Minibinder designs against a Pseudomonas phage tail assembly chaperone-like domain-containing protein

Target sequence: MFTVLSVREPAYAADGKCITLQVTFDGMGEIPFTASADDTEEHGRLIHASALAGEYGDIADYKAPAYTAVQLEAIARDWRDNEINSSQWLIERHRDELEAGASTSLVDFKYSELQDYRKYLRDWPTVAGFPNDITKPVAPDWLAAEIEKY

Starting binder sequence: MSREELKRRVLIHLEKLKNNLANEPYSFLEVDILVKEVEEVDFDDIEEINKILEKIKEFLEELSINPMLAIAIAENYISFVRLIEEVKEEQ

Predicted starting complex, target first:
Amino acid sequence: MFTVLSVREPAYAADGKCITLQVTFDGMGEIPFTASADDTEEHGRLIHASALAGEYGDIADYKAPAYTAVQLEAIARDWRDNEINSSQWLIERHRDELEAGASTSLVDFKYSELQDYRKYLRDWPTVAGFPNDITKPVAPDWLAAEIEKY
Amino acid sequence: MSREELKRRVLIHLEKLKNNLANEPYSFLEVDILVKEVEEVDFDDIEEINKILEKIKEFLEELSINPMLAIAIAENYISFVRLIEEVKEEQ
Repeated sequence: MFTVLSVREPAYAADGKCITLQVTFDGMGEIPFTASADDTEEHGRLIHASALAGEYGDIADYKAPAYTAVQLEAIARDWRDNEINSSQWLIERHRDELEAGASTSLVDFKYSELQDYRKYLRDWPTVAGFPNDITKPVAPDWLAAEIEKY
Repeated sequence: MSREELKRRVLIHLEKLKNNLANEPYSFLEVDILVKEVEEVDFDDIEEINKILEKIKEFLEELSINPMLAIAIAENYISFVRLIEEVKEEQ
């Protein structure tokens, strides 16, 4: 199905096993491609073997993607939104339990920690140094386990 | 094909896709979410298998609306559709 016309710029992927390349396939032009010894397609297994054999030149070391400041901010905002959204049901459950006069699933101090975390998440884009990792909100240590219960 | 082998092949497809989307941060995050979903699927349940495979196919189709992404993932899409067809033939 995919006829290889040329290959350039082999580099190791983060796992140290897959090889990323720029491959020109007949009828498709040059596209990014990731070759693996375990590829389900023959062309992927052949490109991987050929790269290791040196047929496309030296294989570069893995280089993590370089993102612009705008892209890094967008990634951070998306992560923040997901954290706020994934924890919303815990807020709603606590409120519903209080209104029903029931004992709450989260003790009051944990609920307060969750509210503080969510406030920090909402305000994070306004913090000096956003989105540097040192400014990133830190979740309460119990939060992940509580979410996984359900 | 065994259900353990199918899961392994789906995860390989997603890892390849993630590497090809390294410069597309929103799409990169979405692939991480899909990987976690695949890890939680009961691969003894054919309905769960079909749902996750269709969800991944729909994700690839959504990426393809952008012509530059369509080019970048063309091989991923065609190869994944062939996996889906293979799975359906075994059902």

All structures and changes in binding described here were computed, and none was measured in the lab.

Candidate 1. The changes N19D/A22V were predicted to reduce binding. They put an acid in the binder's first helix and a branched hydrophobic side chain in the loop after it. Neither this candidate nor the starting design could be placed confidently on the target, so no contacts explained the drop. The starting design remained the parent sequence.

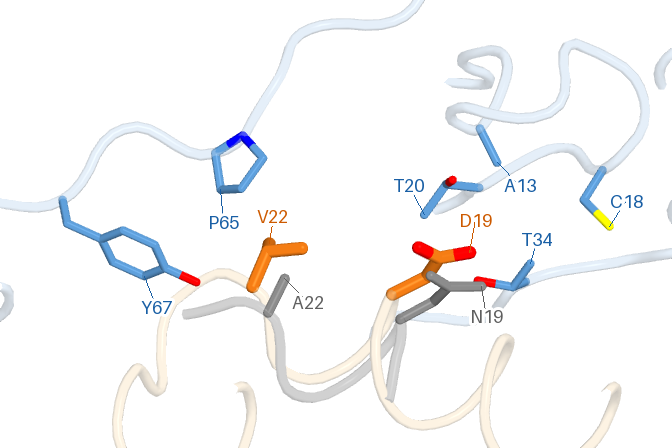
N19D/A22V near target A13, C18, T34, P65 and Y67, with old side chains in gray, new ones in orange and target residues in blue. Each close-up shows one of several predicted models, with close polar atoms joined by dashes; the description keeps to bonds found in a majority of the models.

Candidate 2. With N20F/S79K, the binder was expected to bind the target less readily. An aromatic ring replaced an amide in helix 1, and a long basic side chain replaced a small hydroxyl one in helix 4. The binding mode stayed uncertain, so the loss could not be traced to either change, and both were dropped.

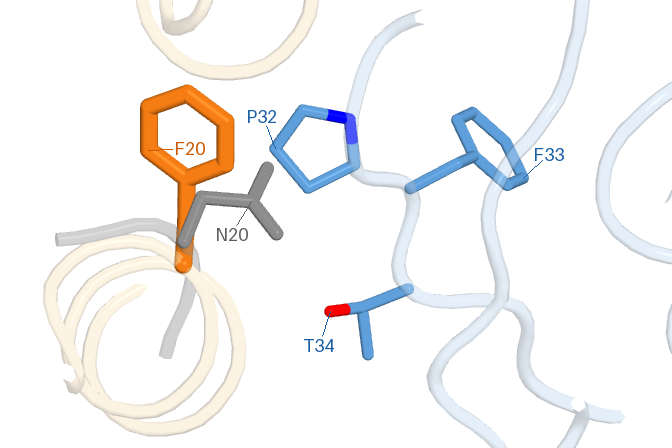
N20F with target P32, F33 and T34.

Candidate 3. N19L/R82K left a weaker predicted binder. Leucine made position 19 hydrophobic, while lysine preserved the positive charge at position 82 in helix 4. Again there was no reliable model of the interface to interpret, and the parent sequence was kept.

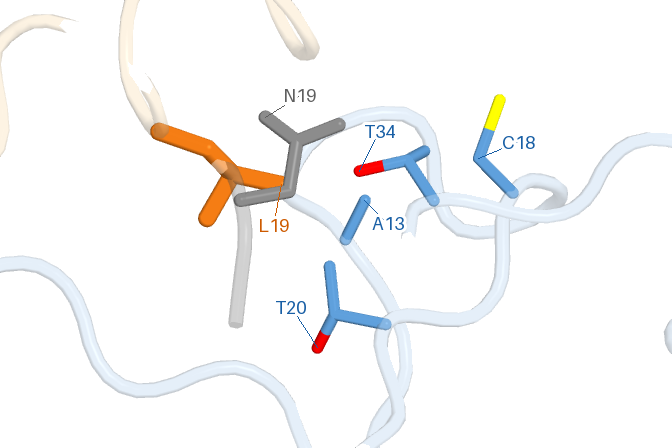
N19L with target A13, C18, T20 and T34.

Candidate 4. For N19M/A22K, the prediction was little or no effect on binding. A flexible hydrophobic side chain at position 19 and a positive charge in the loop still gave no well-defined placement on the target. Neither change was carried forward.

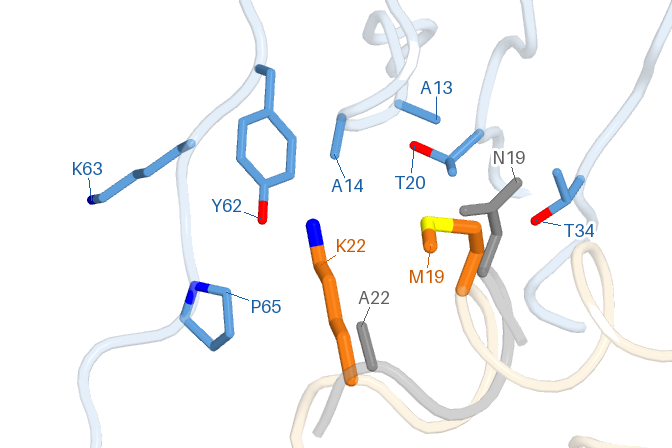
N19M/A22K with target residues including A13, A14, T34, Y62 and P65.

Candidate 5. Carrying I12N/N19Y, the binder was predicted to bind far more readily, and it now had a confident position on the target. Both changes lay in helix 1. Binder N12 hydrogen-bonded to target S36 and to the backbone of target T40, and rested against D39 and T40. An amide can donate and accept hydrogen bonds, which plausibly suited this polar loop better than isoleucine did. Binder Y19 lay against target A13, D15, C18 and T34. Its broad ring may have covered these small residues in a way that asparagine, aspartate, leucine and methionine could not, although none of the earlier candidates had N12. The gain belonged to the pair, and this became the parent sequence.

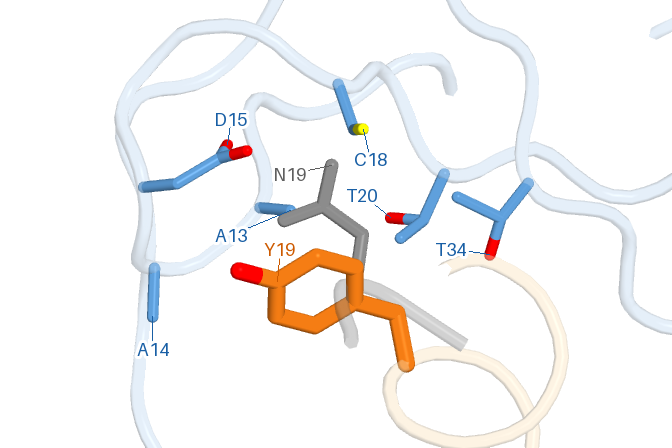
N19Y with target A13, A14, D15, C18, T20 and T34.

Candidate 6. A22K/I78M made for a much weaker binder in the prediction. Binder K22 kept the backbone hydrogen bond that alanine had made to target Y67 and added contact with target P65. In helix 4, M78 touched the same target residues as isoleucine, F2 and M28. The losses were near the loop: binder N23 left target P65, binder Y26 moved from target Q71 to A74, and binder L29 lost target A74. The start of helix 2 may have shifted, but the contacts at the changed positions did not account for so large a drop. The parent sequence stood.

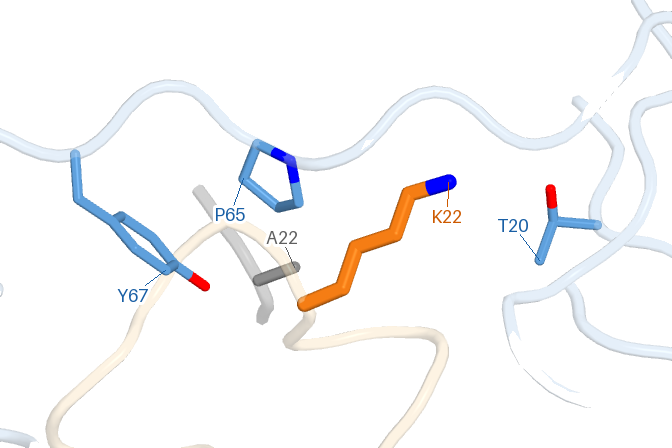
A22K with target T20, P65 and Y67.

Candidate 7. R8Y/H13Y was predicted to reduce binding sharply. Binder Y8 retained arginine's hydrogen bond to the backbone of target D38 and also touched target T40. Binder Y13 exchanged histidine's contact with target T40 for packing and a hydrogen bond with target E41. Meanwhile, binder N12 lost its bond to target S36, N23 lost target P65, and Y26 again moved from target Q71 to A74. The bulky rings may have unseated helix 1, and giving up a positive charge beside an acidic loop may have added to the cost. Both changes were discarded.

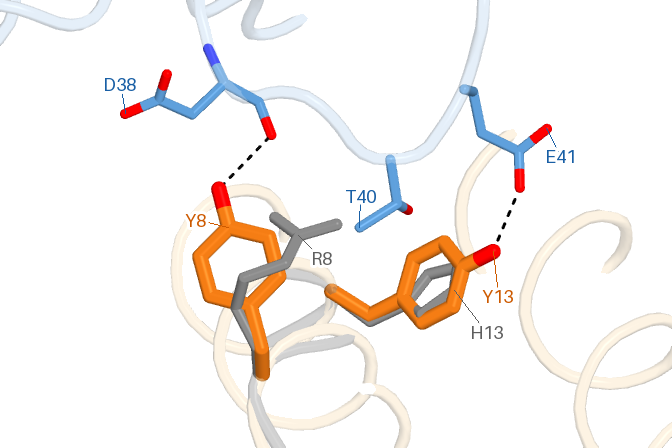
R8Y/H13Y with target D38, T40 and E41, the old binder laid onto the new pose.

Candidate 8. With K16E/N20D, the binder was expected to bind far less readily, and it no longer docked with confidence. In the parent sequence, binder K16 formed a salt bridge with target D39 and lay against D39 and T34. Binder N20 rested on target F33 and hydrogen-bonded to both the side chain and backbone of T34. Glutamate at 16 would be expected to repel target D39, and aspartate at 20 lacks the amide's hydrogen-bond donor. Either could have disrupted the interface, and neither was kept.

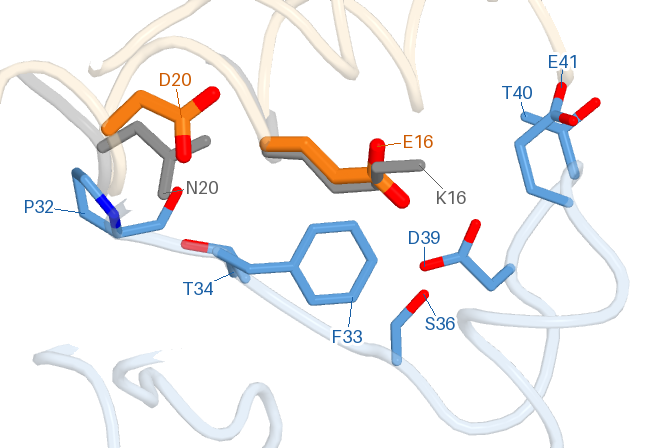
K16E/N20D with target residues including F33, T34 and D39, the variant laid onto the parent sequence's pose.

Candidate 9. Y19N/I71P left the binder weaker by prediction. Back at asparagine, position 19 reached only target T34 and gave up A13, D15 and C18. Binder P71 only grazed target I31 and P32, much as isoleucine had grazed I31, though proline could also have strained helix 4. Elsewhere, binder N12 lost its bond to target S36, E15 lost target C18, and E75 lost target F25. The result was consistent with the tyrosine ring steadying helix 1, but did not separate that from the effect of proline. The parent sequence was unchanged.

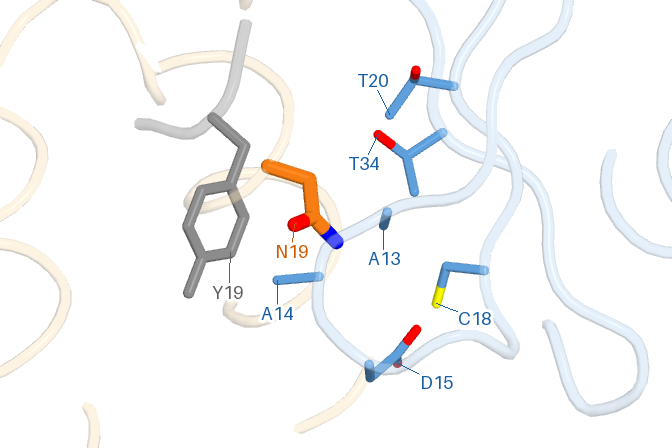
Y19N with target A13, A14, D15, C18, T20 and T34.

Candidate 10. The prediction for N12Q/Y19N was a large loss of binding, with no dependable placement on the target. Glutamine has the same amide as asparagine on a chain one carbon longer, which may have overshot the hydrogen bonds to target S36 and the T40 backbone. Candidate 9 had also lacked the tyrosine, yet still docked and lost less. That suggested side-chain length mattered at binder position 12, although the candidates also differed at position 71. The changes were not retained.

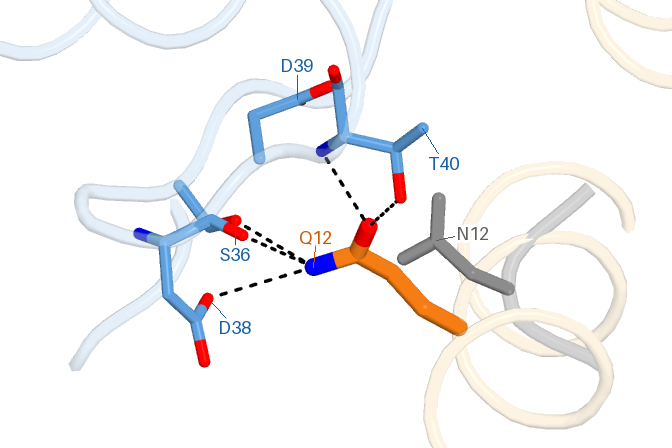
N12Q with target S36, D38, D39 and T40.

Candidate 11. After R8K/P25R, the modelled binder engaged the target much less readily. Lysine kept the charge at position 8 but only brushed target D38, without arginine's hydrogen bond to its backbone. In helix 2, binder R25 kept proline's contacts with target Y67 and Q71 and added a bond to the backbone of A66. Farther along that helix, binder L29 reached target W79 and binder I33 reached target N82. However, the backbone bond from binder A22 to target Y67 was lost, as were the contacts of binder N23 with target P65 and binder Y26 with target Q71. Proline may have been holding the start of helix 2 in register. The parent sequence was kept.

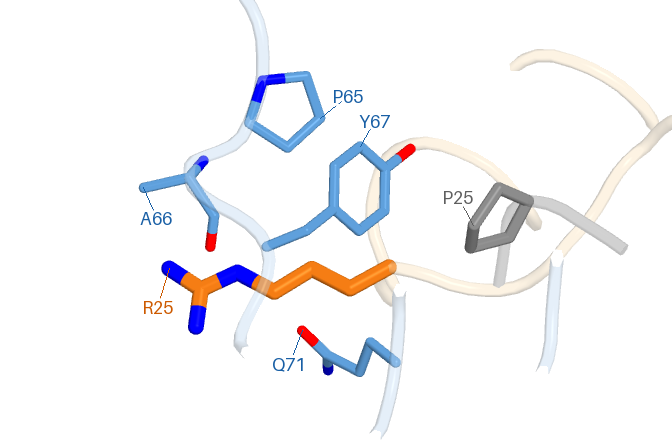
P25R with target P65, A66, Y67 and Q71, the old binder laid onto the new pose.

Candidate 12. N23L/L29D gave a far weaker predicted binder. In the loop, L23 touched target Y67 where asparagine had touched P65. In helix 2, L29 had lain against target A74 and D78, whereas D29 made no lasting contact. Aspartate offered less hydrophobic surface and was probably repelled by target D78. Binder P25 and Y26 both lost target Q71, and binder D32 moved away from the like charge of target D78, suggesting that helix 2 had lifted off. Even with a new salt bridge between binder R9 and target E41, the candidate did not replace the parent sequence.

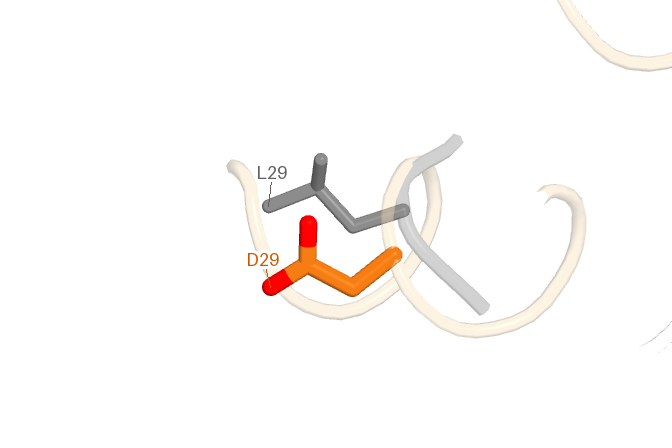
L29D, with the old binder laid onto the new pose and no target residue close enough to be drawn.

Candidate 13. E15I/P25T was predicted to reduce binding. Isoleucine removed the like-charge pairing of binder E15 with target D15, but also lost the contact with target C18 and found no stable partner. Binder T25 only skimmed target Q71, where proline had rested on both Y67 and Q71. Binder K16 gained contact with target F33, but A22 lost its backbone bond to target Y67, N23 lost target P65, and L29 lost target D78. As in candidate 11, the preceding loop loosened when proline was replaced, which may have masked any benefit from removing the repulsion. Neither change was adopted.

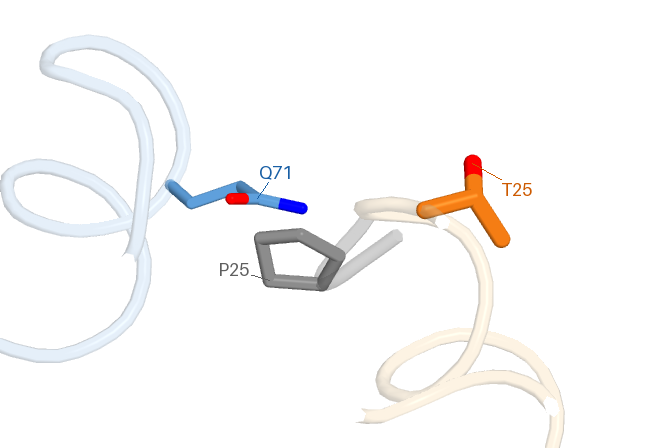
P25T with target Q71, the old binder laid onto the new pose.

Candidate 14. With R9K/A72V, the binder was expected to bind less readily. Binder K9 still lay against target T40 but lacked arginine's hydrogen bond to it, and binder H13 formed one instead. In helix 4, V72 made fuller contact with target P32 than alanine had. Binder N23, Y26 and L29 showed the same losses and shift as in candidate 6. The changes looked conservative, and the contacts did not reveal which was responsible. The parent sequence stayed in place.

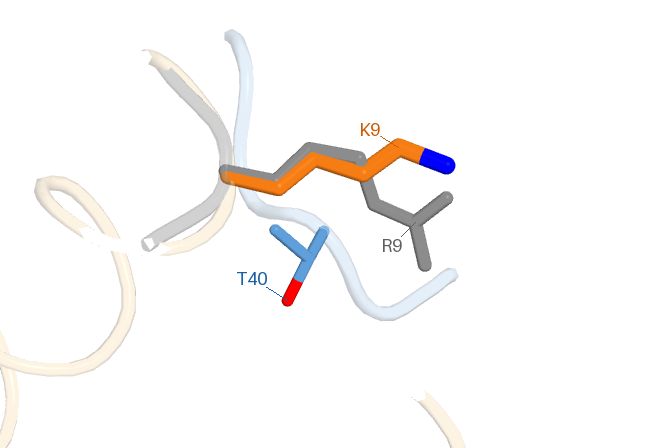
R9K with target T40, the old binder laid onto the new pose.

Candidate 15. A22E/I33K left a stronger predicted binder. Binder E22 preserved the backbone hydrogen bond to target Y67, rested against target Y62 and P65, and added a hydrogen bond to Y62. A carboxylate is a good acceptor for a tyrosine hydroxyl, and lysine at this position had made no such bond in candidate 6. Position 33 in helix 2 had no persistent target contact as either isoleucine or lysine. The contacts therefore pointed to E22, although it was never tried alone and an indirect effect of K33 remained possible. Both changes were carried forward.

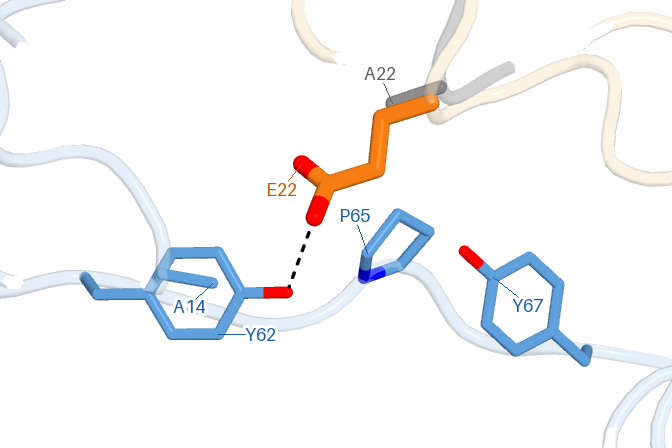
A22E with target A14, Y62, P65 and Y67.

Candidate 15 was the best design overall. It differed from the start by I12N/N19Y/A22E/I33K, had a confidently modelled interface and was predicted to bind far better.

Final binder sequence: MSREELKRRVLNHLEKLKYNLENEPYSFLEVDKLVKEVEEVDFDDIEEINKILEKIKEFLEELSINPMLAIAIAENYISFVRLIEEVKEEQ

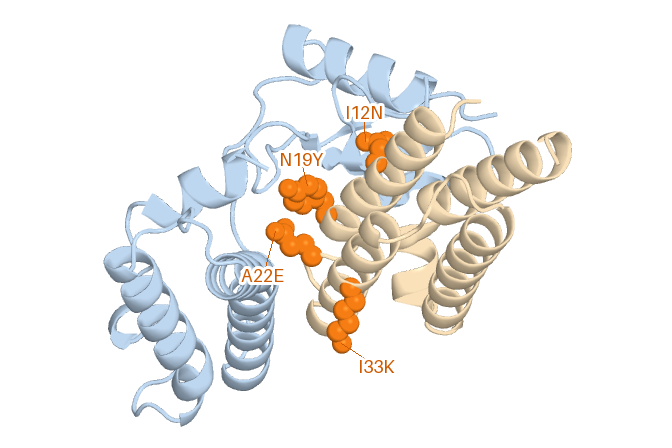
The final complex, with the target in pale blue, the binder in pale orange and the side chains that differ from the start as orange spheres.

The predictions favored a binder whose first helix met the target's acidic loop, from S36 to E41, with basic and hydrogen-bonding side chains. These were arginines at 8 and 9 for target D38 and T40, a short amide at 12 for S36 and T40, and lysine at 16 for D39. Farther along, they favored tyrosine at 19 over target A13 to D15, C18 and T34, and a neutral amide at 20 for T34. Beyond the helix, they favored glutamate at 22 for target Y62, proline at 25 against Y67, Q71 and I75, and a hydrophobic residue such as leucine at 29 against A74, I75 and D78. Helix 4 completed the modelled interface, with binder A72 on target P32, E75 hydrogen-bonded to target H43, I78 on target F2 and S79 on target E41, though its preferences were little explored.

Changes were always made in pairs, so these single-position preferences are inferences. The predictions argued against acids at binder positions 16, 20 and 29, aromatic bulk at 8 and 13, a longer amide at 12, lysine in place of R8 or R9, and removal of Y19 or P25. Added contacts often accompanied weaker predicted binding when binder N23 lost target P65 and binder Y26 lost target Q71, so the predictions favored keeping that loop and the start of helix 2 seated.